# Mutating a nanobody against a dynein light chain

The nanobody covers a largely helical patch of a dynein light chain from Chelicerata, a surface of aromatic, charged and small side chains that runs into a loop. All structures and outcomes here come from computer prediction, and real binding may differ.

Target sequence: MLHFMFSAFRHKQHSTADHRRYSLTATSTLTEEDVIRNELKIQAAEMPHHMQKFAIKSASQACHIFTTEKHIAESIKQDFDSAFKPTWHCIVGRNWGSCVTHSKHCYIRLLFKDLTILLYKSSSYRIH

Starting nanobody: EVQLVESGGGLVQAGGSLRLSCVASGITVSTSGMAWYRQPPGNERDWVATIYRDWIDYADSVKGRFTVSRDNAKNTLYLQMNSLEPEDTATYYCWDYQSEIWGQGTLVTVSS

Here is the predicted structure of the unmutated complex.
Amino acid sequence: MLHFMFSAFRHKQHSTADHRRYSLTATSTLTEEDVIRNELKIQAAEMPHHMQKFAIKSASQACHIFTTEKHIAESIKQDFDSAFKPTWHCIVGRNWGSCVTHSKHCYIRLLFKDLTILLYKSSSYRIH
Amino acid sequence: EVQLVESGGGLVQAGGSLRLSCVASGITVSTSGMAWYRQPPGNERDWVATIYRDWIDYADSVKGRFTVSRDNAKNTLYLQMNSLEPEDTATYYCWDYQSEIWGQGTLVTVSS
């Protein structure tokens, strides 16, 4: 299972060149769902498999419906907060690095064309 | 306060069917992410299925045999279990992702 995810990392390198193509999705083929599905890849995951499948579904829908990174991120975060337990964070964009501390089994990074989608649940602190 | 109460467990022969119920209070089943888990004797709890709105997913071992559904008016989650196998013997638990509350469980024993 995990080695498939590392293989997906290797393929990510070639999709970043198509970021302009993402903004021109108006060609409206009858298989838009298939195109989005085929281009959505897991770069990294520490998450139960059923939650990874939900993340792919949520991200695919968000990228189909919304055009701005903020609205895509909001949509995915809201789905996860509602389906599982708050508080999830979602970051969508291009050309950035990330370093986050996340709750056990609550991390996934997806690639849609040249967009990187980071979704994780952070730990909470209680000071006493 | 969130409470989950499972029922419907019992002894059934292999190939038989059972329907489990999870009556919820303190949460709304129709809008909550919820799951079924099971704990075989002497083992850890295993994920069985998750439901959130119209999204449902099942463990590979139960696909095609188990169906999750809910009755919003009764605030109840169901697990319909068909074609039961001895390996399905376990205590079945309802789980609410929001509250992270477990029910007390209902025992299912499948005899060969």

Residues are numbered sequentially along each chain, without an antibody numbering scheme. Every mutation is in the nanobody, and each mutant is compared with the template, the best design so far.

## 1. What if tryptophan 55 goes to arginine and glutamate 100 to glycine?

Trp55, in CDR2, rests against the target's His50, Phe54 and Lys57. Glu100, in CDR3, forms a salt bridge with target Lys85.

Prediction: The mutant ranks far lower, with no reliable binding geometry. Either the lost ring or the lost charge could be responsible.

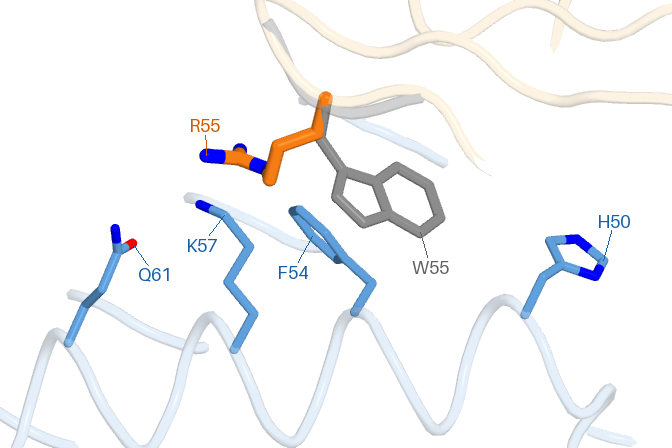
Tryptophan 55 to arginine near target His50, Phe54 and Lys57, with the old side chain gray, the new one orange and target residues blue. The close-ups each come from a single predicted structure, whose polar contacts are dashed; the discussion ignores those that don't recur across predictions.

## 2. What about tyrosine 52 and aspartate 57, both to asparagine?

In CDR2, Tyr52 lies against target Phe54, Ser82 and Ala83. Asp57 touches target His50 and pairs with the charge of Lys53.

Prediction: This is a much poorer predicted binder, and its placement is uncertain. Aromatic packing and a salt bridge are removed together, so their effects cannot be separated.

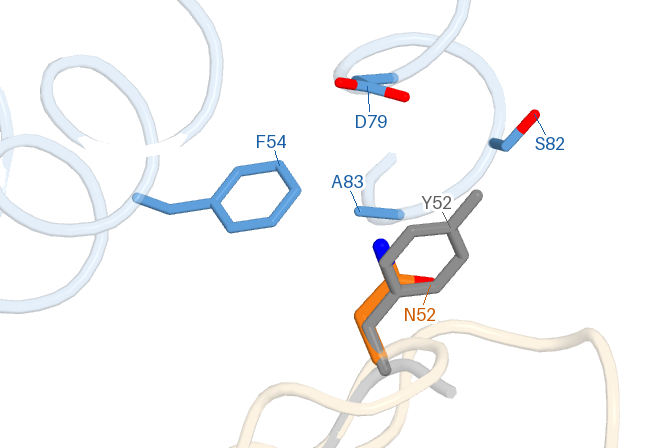
Tyrosine 52 to asparagine near target Phe54, Ser82 and Ala83.

## 3. How does glutamine 98 to glutamate fare?

Gln98, in CDR3, hydrogen-bonds to the backbone of target Asp81 and Ser82.

Prediction: The mutation is predicted to be severely damaging, leaving no dependable pose. Glutamate has a similar shape, but probably suffers from lacking a hydrogen-bond donor and bringing negative charge near target Asp81.

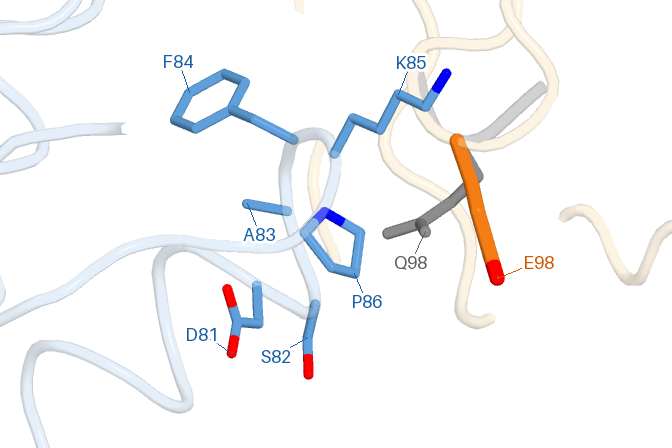
Glutamine 98 to glutamate near target Asp81 and Ser82.

## 4. What follows from tryptophan 55 to methionine with tyrosine 97 to valine?

Trp55 covers target His50, Phe54 and Lys57. Tyr97, in CDR3, hydrogen-bonds to target His50 and leans on Phe84.

Prediction: A far weaker binder is expected, without a settled pose. Hydrophobic character alone apparently cannot replace at least one of these rings.

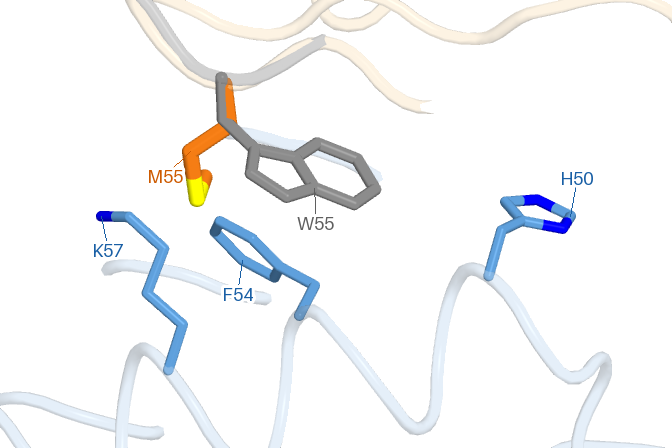
Tryptophan 55 to methionine near target His50, Phe54 and Lys57.

## 5. What does tyrosine 97 to leucine do?

Tyr97 meets target His50 with a hydrogen bond and Phe84 through packing.

Prediction: It ranks far lower, and the complex is poorly defined. Leucine lacks both the ring and the hydroxyl, and either might matter.

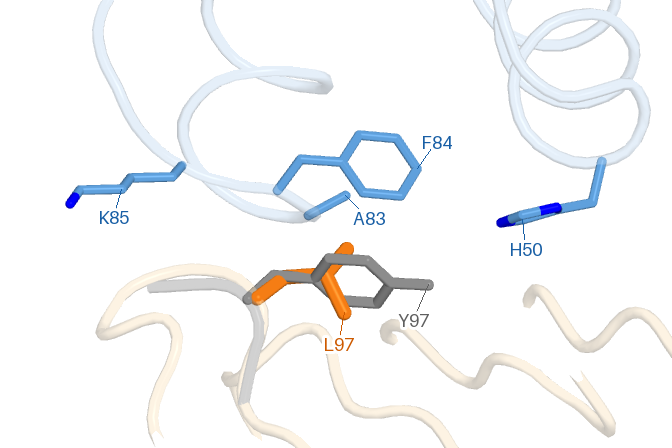
Tyrosine 97 to leucine near target His50 and Phe84.

## 6. What if glutamine 98 goes to leucine and glutamate 100 to alanine?

These residues hold the backbone of target Asp81 and Ser82 and the charge of Lys85, respectively.

Prediction: The mutant is a poorer predicted binder. It adopts a different pose, with Leu98 against target Lys57 and Gln61 and Ala100 grazing Val35. The polar CDR3 contacts likely help set the original orientation.

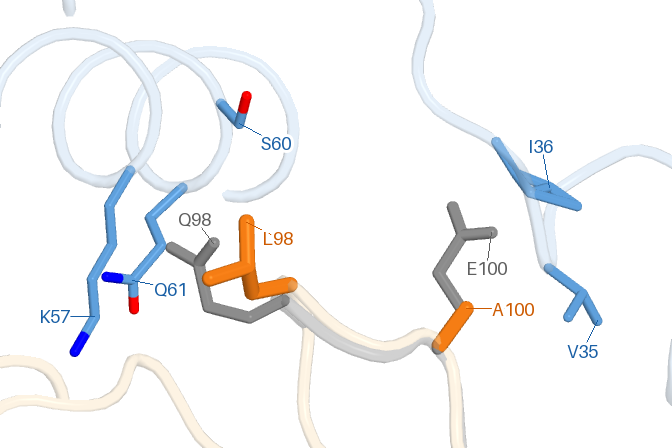
Glutamine 98 to leucine and glutamate 100 to alanine, with target Val35, Lys57 and Gln61.

## 7. What happens with aspartate 57 to histidine?

Asp57 sits against target His50 and Lys53, forming a salt bridge with the lysine.

Prediction: This mutant ranks lower. His57 keeps both neighbors but loses the salt bridge. The pose shifts, bringing nanobody Trp55 onto target Lys53 and easing a like-charge approach between that lysine and nanobody Lys63. These gains seem not to repay the lost charge pairing.

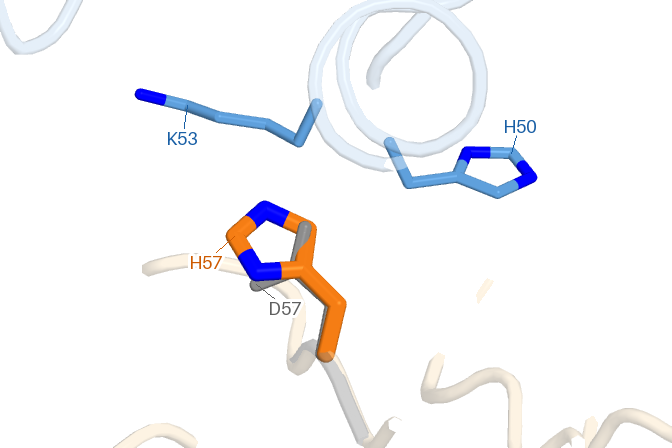
Aspartate 57 to histidine near target His50 and Lys53.

## 8. And tyrosine 97 to phenylalanine?

Tyr97 packs against target Phe84 while hydrogen-bonding to His50.

Prediction: The mutation is predicted to be very damaging, with no trustworthy pose. Only the hydroxyl is removed, which points to its hydrogen bond and would also explain the leucine result.

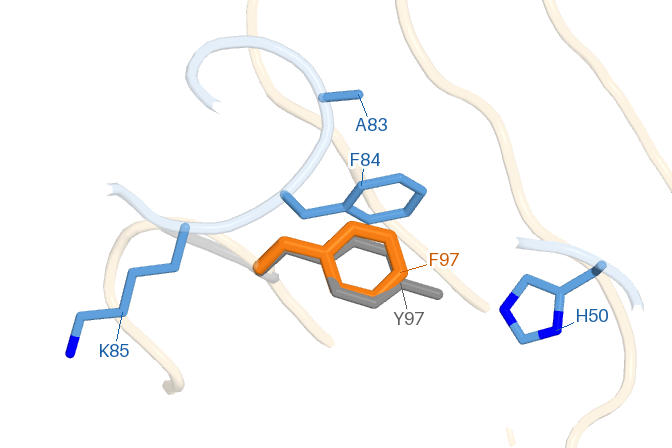
Tyrosine 97 to phenylalanine near target His50 and Phe84.

## 9. What comes of serine 32 to alanine?

Ser32, in CDR1, makes no consistent contact with the target.

Prediction: The mutant is a better predicted binder and becomes the template. The pose shifts, but Ala32 has no steady contact either, so the contacts do not explain the gain.

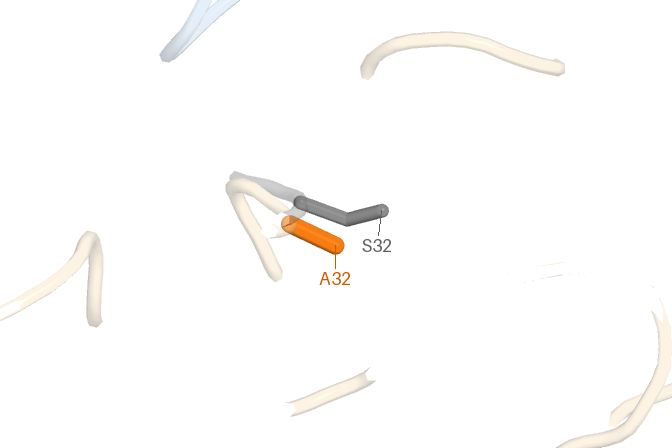
Serine 32 to alanine, with no target residue near enough to show.

## 10. What about glycine 33 to isoleucine with glutamine 98 to phenylalanine?

Gly33, in CDR1, just brushes target Ser82 and Ala83. Gln98 now hydrogen-bonds to the backbone of target Asp81, Ser82 and Phe84.

Prediction: It ranks far below the template and cannot be placed reliably. Crowding at position 33, lost hydrogen bonds at 98, or both may be to blame.

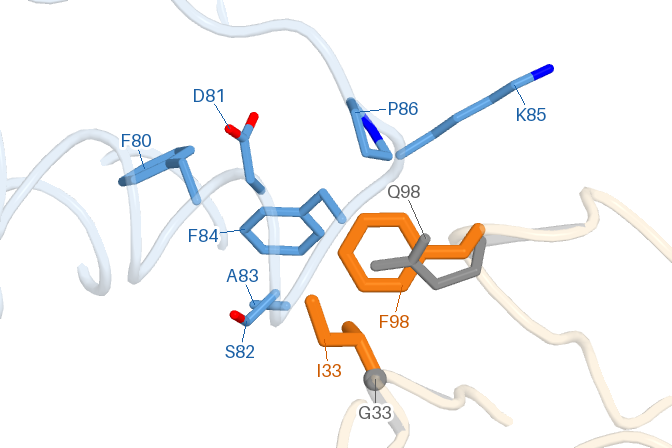
Glycine 33 to isoleucine and glutamine 98 to phenylalanine, near target Asp81, Ser82, Ala83 and Phe84.

## 11. What does glutamate 100 to glycine do alone?

Glu100 lies along target Lys85 and pairs with its charge.

Prediction: A much weaker binder is expected, with no clear pose. Glycine gives up the packing and the salt bridge, and may also loosen CDR3.

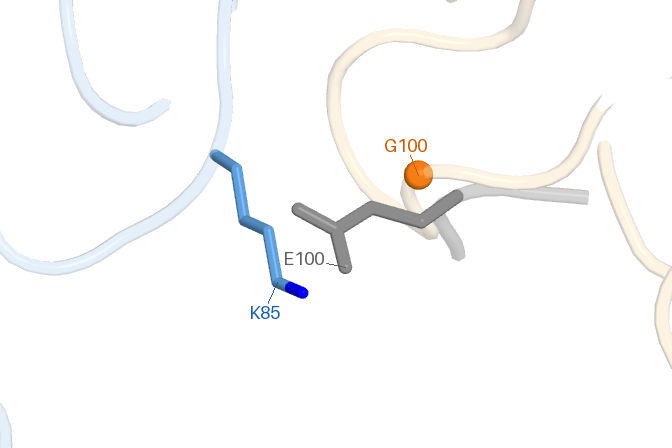
Glutamate 100 to glycine beside target Lys85.

## 12. How does aspartate 57 to glycine fare?

Asp57 contacts target His50 and makes its salt bridge to Lys53.

Prediction: This is a far poorer predicted binder, of uncertain placement. Histidine at least kept the packing, which may be why glycine costs more.

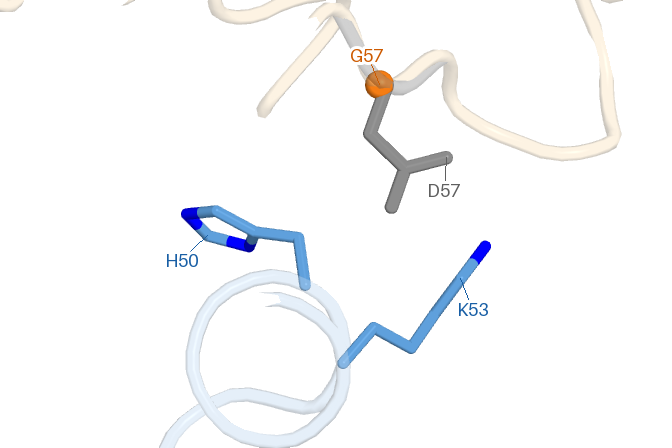
Aspartate 57 to glycine near target His50 and Lys53.

## 13. What does tryptophan 55 to arginine do alone?

Trp55 spreads across target His50, Phe54 and Lys57.

Prediction: The mutant ranks far lower, and no convincing pose emerges. Arginine probably packs less well than a ring and is repelled by the nearby target lysines.

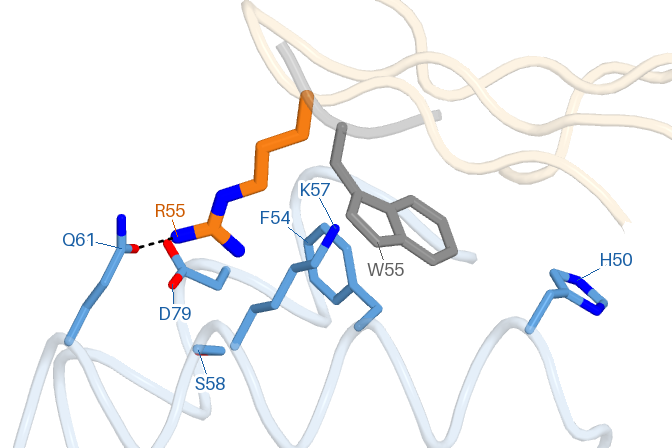
Tryptophan 55 to arginine near target His50, Phe54 and Lys57.

## 14. What if aspartate 57 goes to tyrosine and tyrosine 97 to arginine?

Both residues contact target His50. Asp57 also pairs with target Lys53, and Tyr97 rests on Phe84.

Prediction: The pair is predicted to be highly damaging, leaving the pose unresolved. Both positions have suffered from single mutations, so either could account for this.

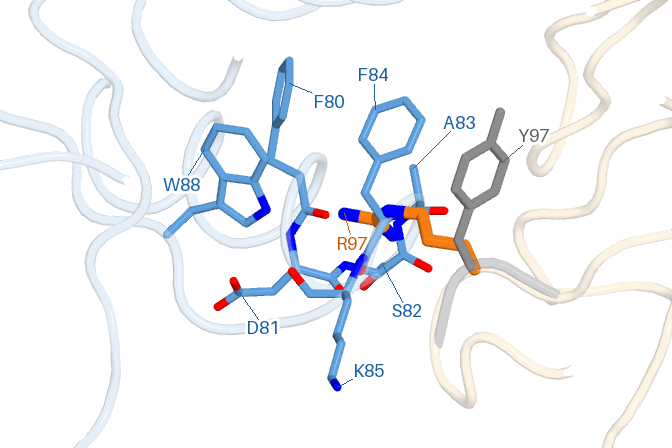
Tyrosine 97 to arginine near target Ala83, Phe84 and Lys85.

## 15. What happens with glycine 33 to serine?

Gly33 is only just in reach of target Ser82 and Ala83.

Prediction: The mutation is predicted to be advantageous and joins Ala32 in the template. Ser33 packs against target Ala83 and hydrogen-bonds to its backbone, so a small polar group seems to fit this gap. As the pose shifts, Gln98 trades its backbone bond with target Phe84 for one with Lys85, while Trp55 and Asp57 leave target His50.

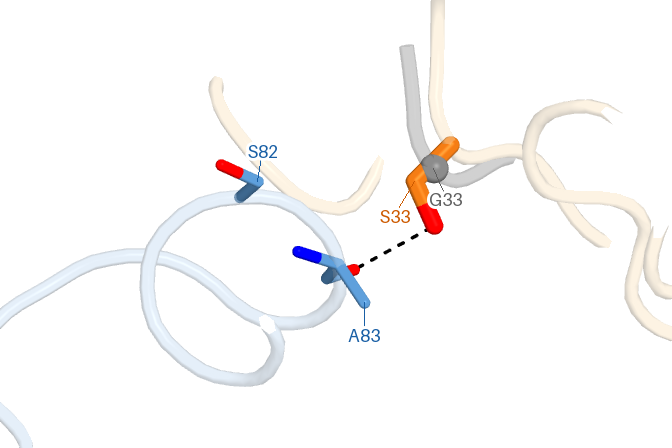
Glycine 33 to serine near target Ser82 and Ala83.

## 16. What follows from methionine 34 to leucine with tryptophan 55 to phenylalanine?

Met34, in CDR1, has no regular target contact. Trp55 now lies on target Phe54, Lys57 and Phe84.

Prediction: The mutant is expected to be a stronger binder and becomes the template. Phe55 packs against target Lys53 and Phe54, while Leu34 still has no steady contact. Nanobody Asp54 gains a salt bridge to target Lys57, and Thr50 and Asp57 return to target His50. A smaller ring may let CDR2 settle closer, although neither mutation can be credited alone.

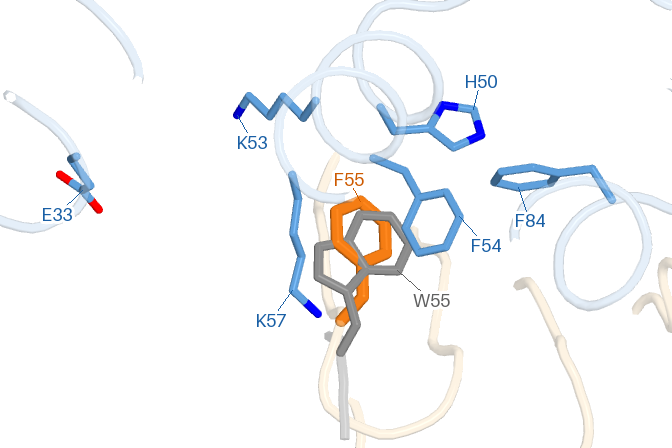
Tryptophan 55 to phenylalanine near target Lys53, Phe54 and Lys57.

## 17. What about tyrosine 52 to lysine?

Tyr52 packs against target Phe54, Ser82 and Ala83.

Prediction: It ranks far lower, without a credible pose. A flexible, charged chain probably cannot fill the ring's place, in keeping with the earlier asparagine mutant.

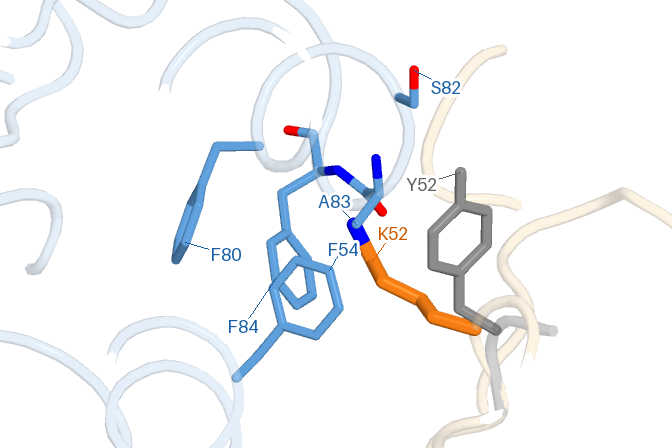
Tyrosine 52 to lysine near target Phe54, Ser82 and Ala83.

## 18. How does threonine 50 to serine fare?

Nanobody Thr50, in CDR2, presses against target His50.

Prediction: The mutant is a much poorer predicted binder. Ser50 scarcely reaches the histidine, suggesting that threonine's methyl group supplies important packing.

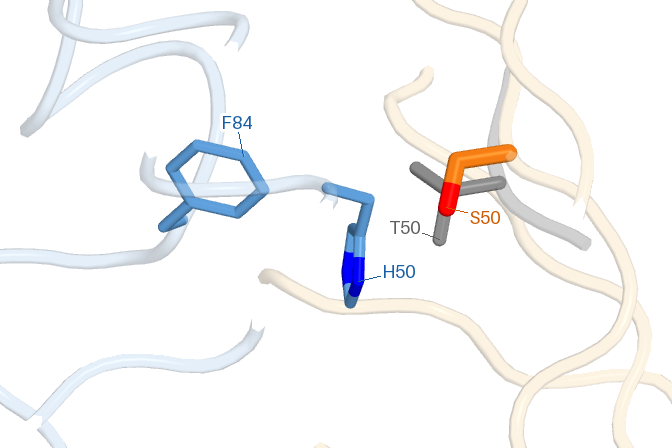
Threonine 50 to serine near target His50 and Phe84.

## What does this target want from a binder?

The best design is mutant 16, carrying serine 32 to alanine, glycine 33 to serine, methionine 34 to leucine and tryptophan 55 to phenylalanine. It ranks far above the start, and its interface is predicted with confidence.

Final nanobody: EVQLVESGGGLVQAGGSLRLSCVASGITVSTASLAWYRQPPGNERDWVATIYRDFIDYADSVKGRFTVSRDNAKNTLYLQMNSLEPEDTATYYCWDYQSEIWGQGTLVTVSS

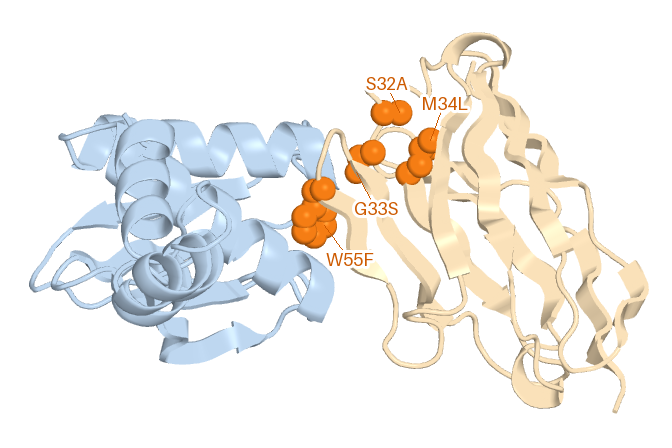
The final complex, with the target pale blue, the nanobody pale orange and the mutated side chains as orange spheres.

The predictions favor surrounding target His50 with the nanobody's framework Trp47, the methyl-bearing Thr50 and the hydroxyl of Tyr97. Target Phe54 suits aromatic rings at nanobody positions 52 and 55. The backbone from target Asp81 to Lys85 is best met by neutral hydrogen-bonding groups, Ser33 and Gln98.

The target's lysines favor acidic partners: nanobody Asp57 for Lys53, Asp54 for Lys57 and Glu100 for Lys85, though the last pair only packs in the final model. The predictions argue against positive charge at nanobody positions 52 or 55, negative charge at 98, and trimming the side chains at 50, 57, 97 or 100, even by a single methyl or hydroxyl at 50 and 97.